Client: My target is a C-type lysozyme inhibitor domain-containing protein from Allofrancisella, and I have a 73-residue minibinder for it.

Target: MRKIKCLSIYFLLFIYACLECYSYALDVEKDAQSIFVDNKKEEIILTFYSLSDKSLSFIKLIYQGKEYTLPQVVSADGARFDDGRDIAIWLKGDRLYLDKNNQTFQRKEFFLDTSK

Starting binder: SSDLDALLEASEDSKAFGRDLIRMAKRYAKKYKDKGKEKSKQYRAYRKLYEAARKLFIQKYGKEEFEKVEKED

Computed backbone of the complex, before any changes:
């Protein structure tokens, strides 16, 4: 039987408690807000959020008086946010493409509103 | 940096936003878990967001309201 090194059980409990506190501390940052409009003057309001450690980005999307929360998902080009159920958007440049109810051939196009 | 509590208070409907965060985080954490990616950075981020949002939701609205959020998901 060999003892190589023993950390005090109290020191280990303290370290574990500190790790648990750190693991549950979370900062969510509001990065930006943008408004997109279509040719019929309908609006999409996006608010961009991220975790402070940059491990995750998501948006709040307001469209037709409804709110959606969409995480960022993998995209080869531009940025895609998808709730995995009803709605997704694809952002590229100053364009937003909206897919609702998995009807991709009827995708709606919106343009960034730069007015203030 | 902003606290999650401050973010929820800035929302026009903070209860609905908190519910949506909880459901999103749980849904995507499960998605990664079902794919065997429990050690991924994304899984850990969703789990961490879920636990923080759950804690704040219960603190603000009570455990009974949180259980309603969980039953619909």

What is the site like?

Consultant: It is mostly strands and loops, mixing hydrophobic and charged side chains. All structures and outcomes here come from computation, not laboratory measurement. Each design is compared with the reference, the best so far.

Client: Would Y to K at position 28 hurt binding?

Consultant: Yes, it's predicted to hurt. In helix 2, binder Y28 lies against target P71, V73 and D83 and hydrogen-bonds to the backbone of D82 and G84. Lysine yields no reliable pose, probably because a flexible, charged chain cannot replace that ring.

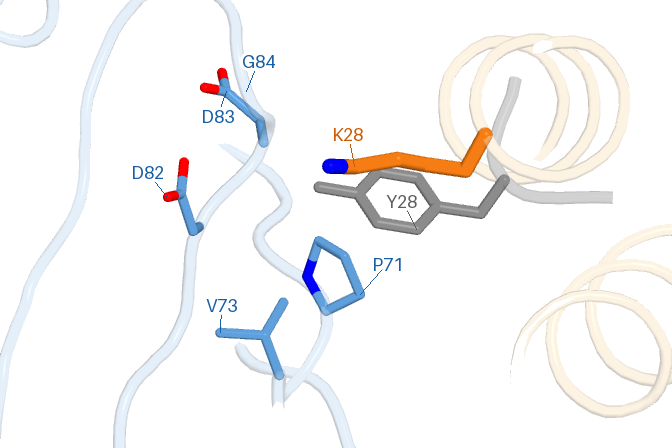
Y to K at position 28 near target P71, V73 and D82 to G84, with the old side chain gray, the new orange and the target blue. Dashes in these pictures mark polar contacts in a single prediction; a bond that most other predictions lack is treated as absent in the text.

Client: Should I prioritize R to W at position 27, K to M at 48 and E to Y at 51 together?

Consultant: No particular reason; predicted binding is about unchanged. Position 27 loses its hydrogen bond to target D83 but escapes the like charge of R85. Position 48 trades a salt bridge with target D53 for contact with Y24, while 51 stays unengaged. These effects may cancel.

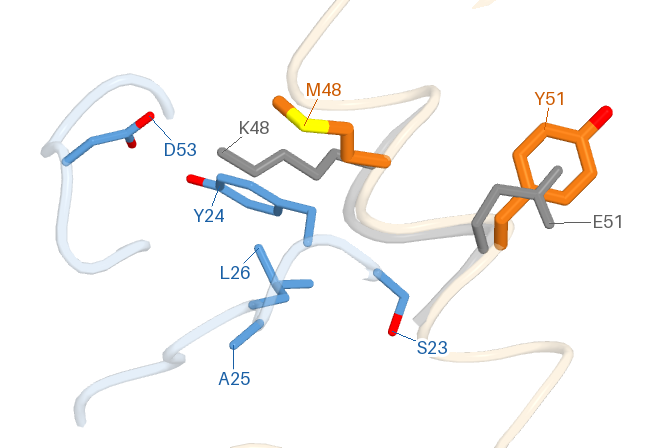
K to M at position 48 and E to Y at 51, with target Y24, L26 and D53.

Client: Is M to D at position 24 an improvement?

Consultant: No, a predicted step backward. Binder M24 nestles against target F58, T69 and P71. Aspartate leaves the pose uncertain, plausibly because burying a charge on this largely hydrophobic patch is costly.

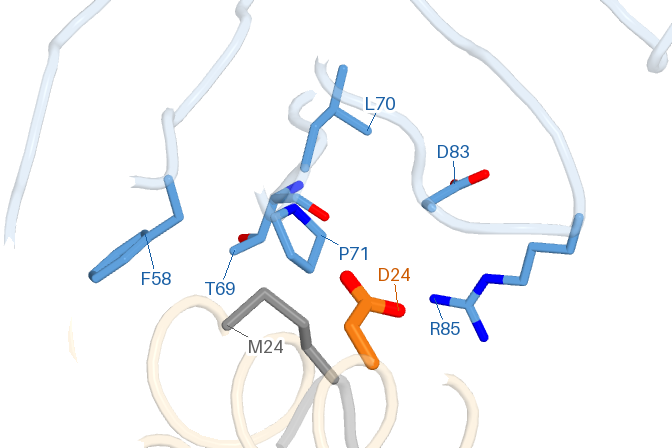
M to D at position 24, with target F58, T69 and P71.

Client: Is combining M to V at position 24, A to Y at 45 and K to V at 48 better, worse or the same?

Consultant: Worse, as modelled, with no dependable pose. Valine may be too short for target F58, tyrosine may crowd target S55, and the salt bridge to D53 becomes impossible. No single change can be blamed.

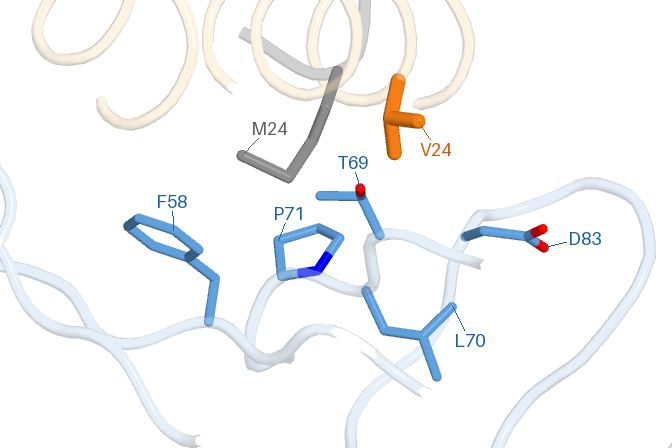
M to V at position 24, with target F58, T69 and P71.

Client: Would F to Y at position 17 hurt?

Consultant: No, the prediction shows no real effect. The helix 2 ring keeps target K60 and exchanges Y49 for T69, while binder S11 gains a hydrogen bond to target E67. The added hydroxyl seems tolerated. The starting binder remains the reference.

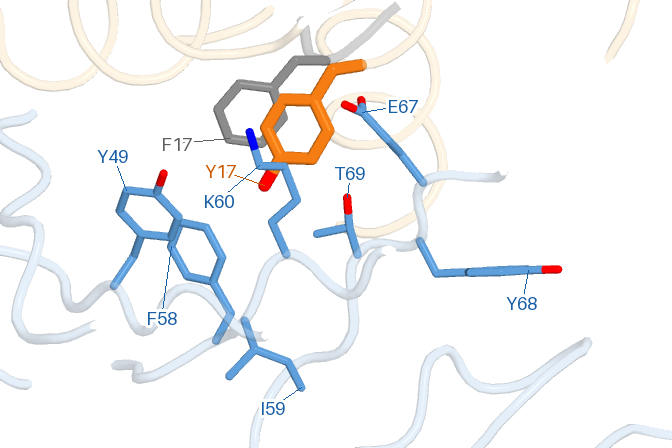
F to Y at position 17, with target Y49, K60 and T69.

Client: Should I prioritize K to R at position 48?

Consultant: Yes; predicted binding rises sharply. This helix 3 residue keeps its salt bridge with target D53 and adds contact with L26. Arginine's longer reach and flat tip may let it do both. This becomes the reference.

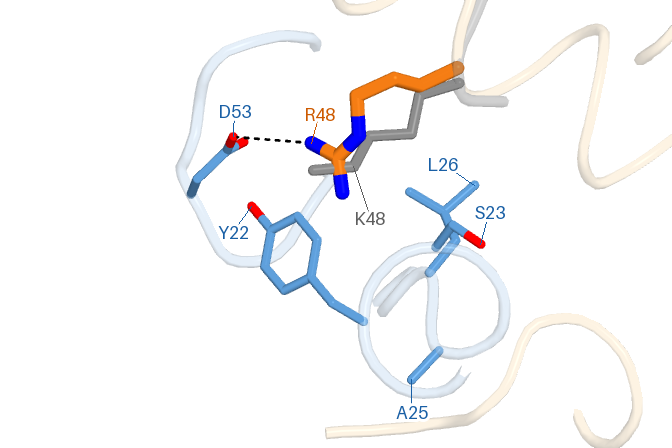
K to R at position 48, with target L26 and D53.

Client: Is Q to K at position 42 an improvement?

Consultant: Yes, a large predicted improvement, and it carries forward. In helix 3, glutamine only grazes target S55, whereas lysine hydrogen-bonds to its backbone, perhaps thanks to its extra length. Binder M24 also gains target L70.

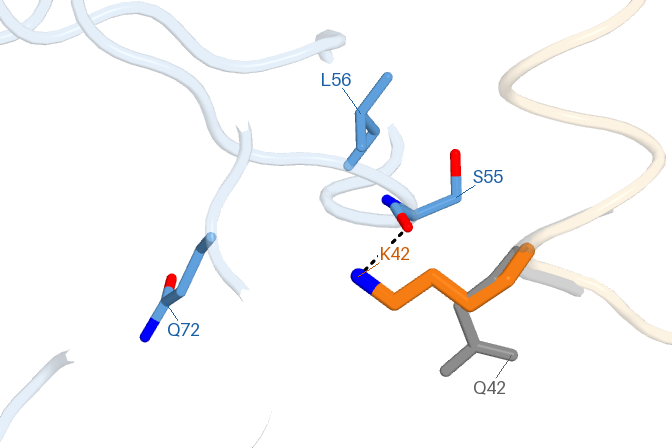
Q to K at position 42, with target S55 and L56.

Client: How does E to Y at position 51 compare on its own?

Consultant: It's predicted to be worse. Neither side chain holds a target contact, so the cause is unclear. Elsewhere, binder S11 loses a hydrogen bond to target K60, and binder M24 loses target L70.

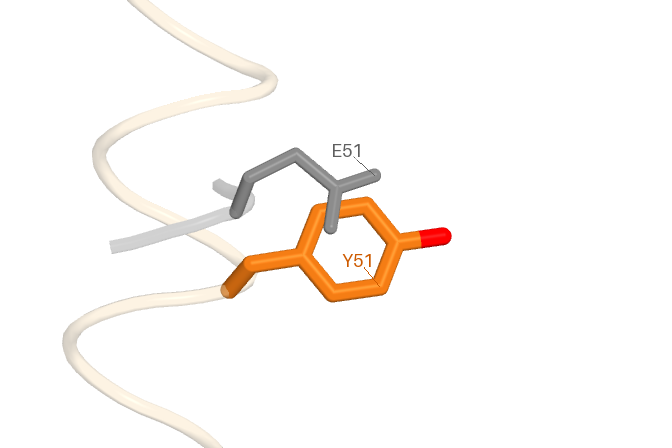
E to Y at position 51, with no target residue near enough to draw.

Client: Would K to Q at position 55 hurt?

Consultant: No, little effect is expected. Glutamine touches target Y24 from helix 3, where lysine has no lasting partner, but this peripheral contact appears to add little. The reference stays.

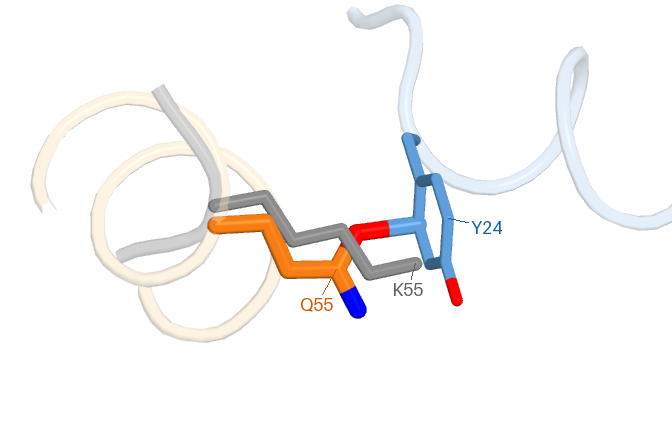
K to Q at position 55, with target Y24.

Client: Should I prioritize D to P at position 3?

Consultant: No; predicted binding falls steeply. In the N-terminal loop, aspartate skims target L26 to V28, while proline rests against D27. Binder M24 loses target L70 and binder A45 gains target L56, but these shifts don't explain so large a drop.

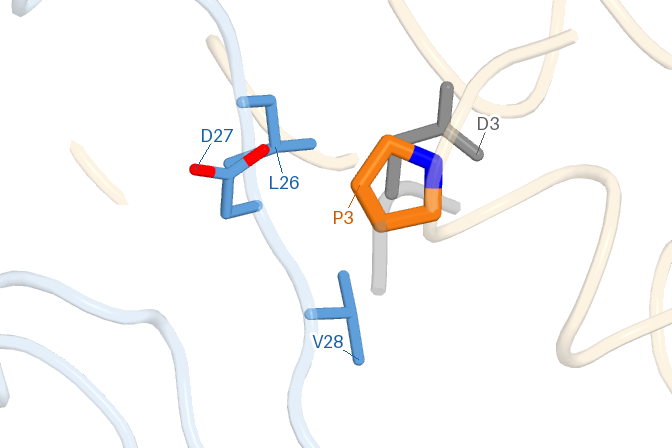
D to P at position 3, with target L26, D27 and V28.

Client: Is S to I at position 2, with D to N at 20 and E to Y at 51, an improvement?

Consultant: Yes, a predicted improvement, and all three enter the reference. Position 2 keeps its backbone hydrogen bond with target V28, and 51 remains unengaged. Binder D20 sits near the like charge of target E67, whereas neutral N20 hydrogen-bonds to that residue's backbone. Binder L4 also gains target L26, and binder F17 gains target F58 and a backbone hydrogen bond to E67. Relieved repulsion is a plausible cause, but no design isolates it.

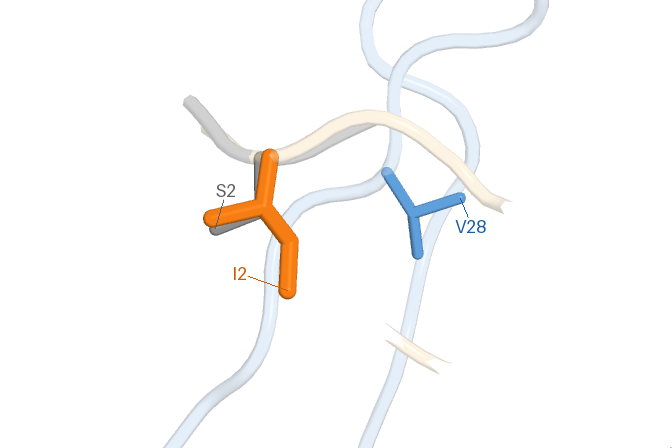
S to I at position 2, with target V28.

Client: How does S to Y at position 1, with L to M at 7 and L to Y at 49, compare?

Consultant: Far worse in the prediction, with no trustworthy pose. Binder S1 is marginal to the interface, but L7 covers target V28 and Y49, and binder L49 meets target L26. Reshaping those hydrophobic contacts may spoil the fit, though the changes can't be separated.

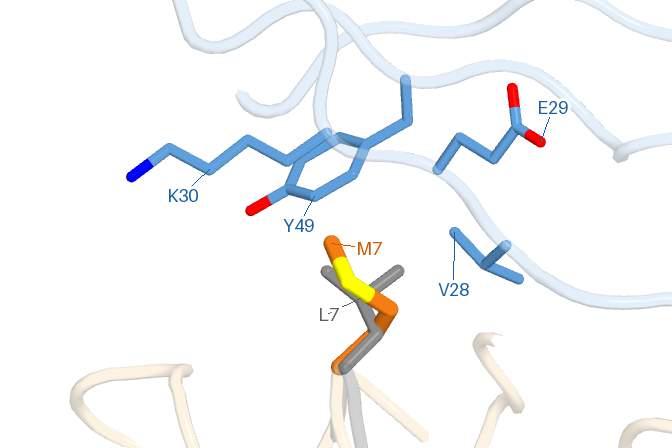
L to M at position 7, with target V28 and Y49.

Client: Would K to Q at position 55 hurt the current reference?

Consultant: No, likely no real effect on predicted binding. This time lysine touches target Y24 and glutamine doesn't, again suggesting that contact matters little.

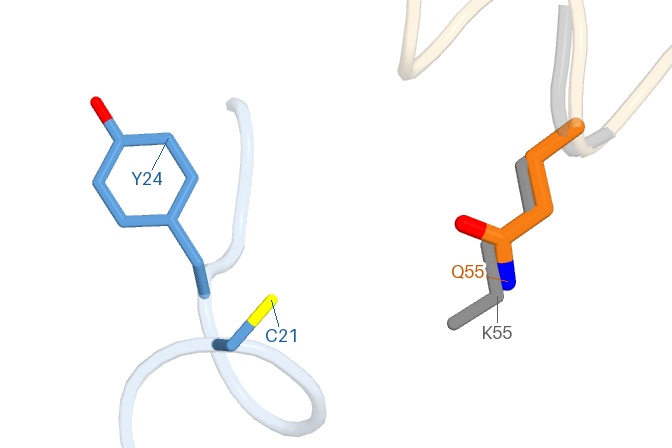
K to Q at position 55, with target C21 and Y24.

Client: Should I prioritize D to P at position 3, K to Q at 55 and L to I at 56 together?

Consultant: No particular reason; computed binding is about level. Position 3 still skims target L26 and D27, 55 keeps target Y24, and 56 stays unengaged. Binder Y28 loses its hydrogen bond to target G84. Proline's earlier penalty evidently depends on context. The reference stays.

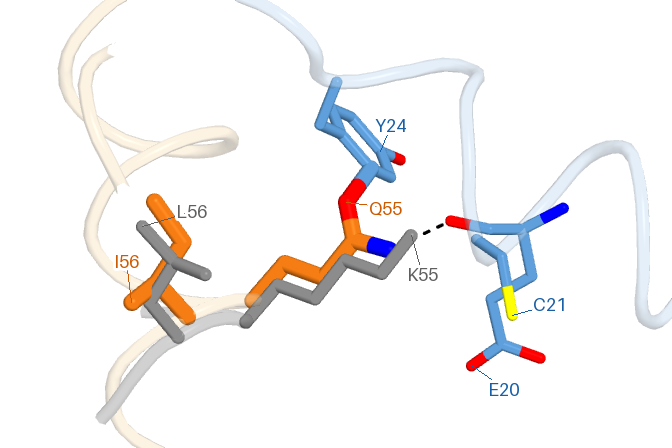
K to Q at position 55 and L to I at 56, with target E20, C21 and Y24.

Client: Is L to I at position 4, with Y to F at 28 and D to N at 73, an improvement?

Consultant: No, a large predicted step backward. Position 4, in helix 1, shifts to target V28, losing its side-chain contact and backbone hydrogen bond with L26. Lacking a hydroxyl, binder F28 keeps target P71 and D83 but loses the hydrogen bonds to D82 and G84. Position 73 loses its salt bridge with target R85. Any of these could contribute.

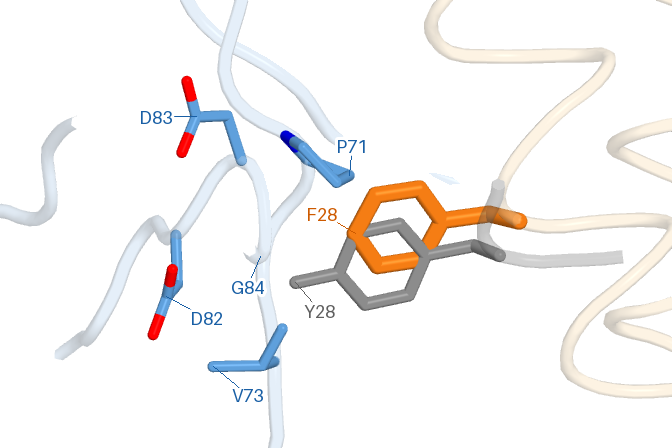
Y to F at position 28, with target P71, V73 and D82 to G84.

Client: How does L to I at position 4, with F to H at 17 and Y to I at 51, compare?

Consultant: Far worse, as modelled. Position 4 lets go of target L26. The smaller, more polar histidine keeps target K60 and a hydrogen bond to E67, but loses Y49 and F58. Position 51 remains unengaged. Lost hydrophobic contact is a likely cause, though no change is isolated.

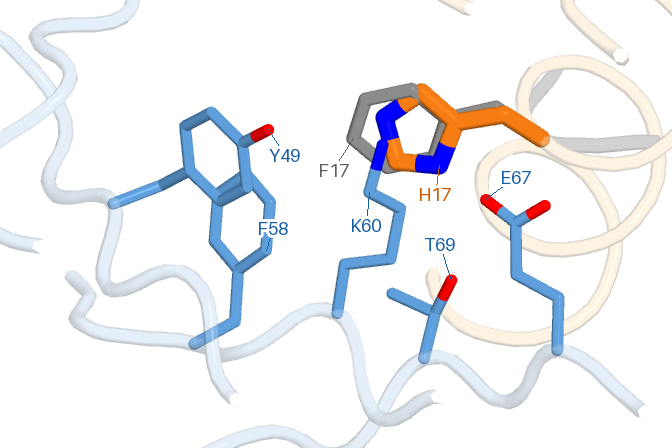
F to H at position 17, with target Y49, F58, K60 and E67.

Client: Would L to Q at position 4 hurt?

Consultant: Yes, it's predicted to hurt badly. Glutamine loses both interactions with target L26. Binder I2 also loses its backbone bond to target V28, and binder L7 loses target Y49. Leucine seems to anchor the N-terminal segment, and since both designs with isoleucine also fare badly, shape may matter alongside hydrophobicity.

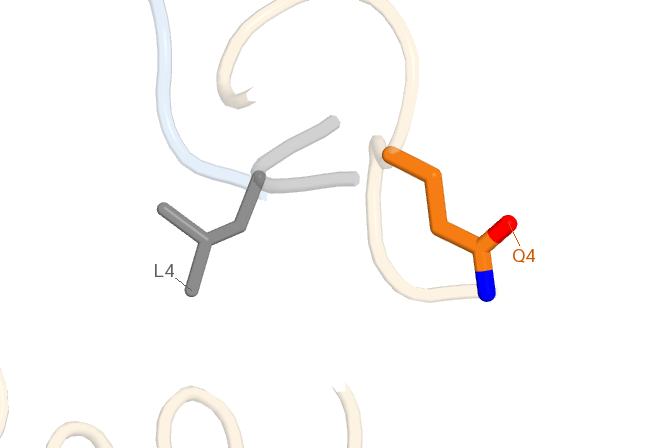
L to Q at position 4, with the old binder laid onto the new pose and no target residue near enough to draw.

Client: Which design is best overall?

Consultant: The one carrying S to I at position 2, D to N at 20, Q to K at 42, K to R at 48 and E to Y at 51. Its interface is confidently modelled, and it is predicted to bind far better than the start.

Final binder: SIDLDALLEASEDSKAFGRNLIRMAKRYAKKYKDKGKEKSKKYRAYRRLYYAARKLFIQKYGKEEFEKVEKED

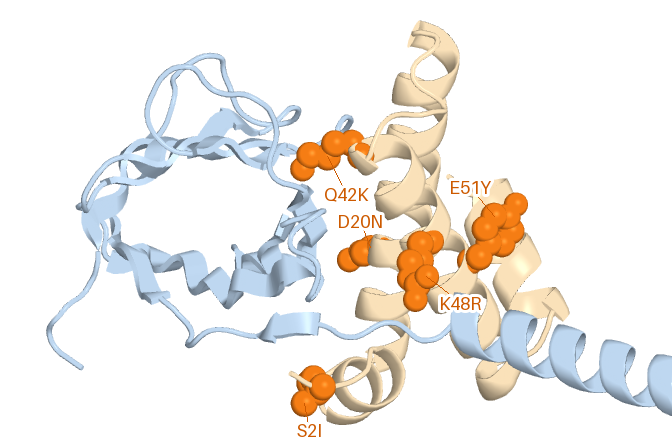
The final complex, with the target pale blue, the binder pale orange and side chains differing from the start as orange spheres.

Client: What does this target want from a binder?

Consultant: The predictions favor hydrophobic cover from target L26 and V28 across Y49 and F58 to P71. Binder L4, F17 or a tyrosine there, M24 and Y28 supply it, probably helped by L7 and L49. Y28 also hydrogen-bonds to the target's backbone at D82 and G84.

Around that core, they favor long, positive side chains on the binder: K42 reaching target S55, and R48, which first pairs with target D53 but in the final model bonds to the backbone of A25. Neutral N20 beside target E67 looks useful, though it appears only in combination. Binder position 55 accepts lysine or glutamine, and Y51 has no demonstrated benefit.

They argue against glutamine at binder position 4, aspartate at 24 and lysine at 28, and suggest caution with proline at 3 or with reshaping several hydrophobic anchors at once.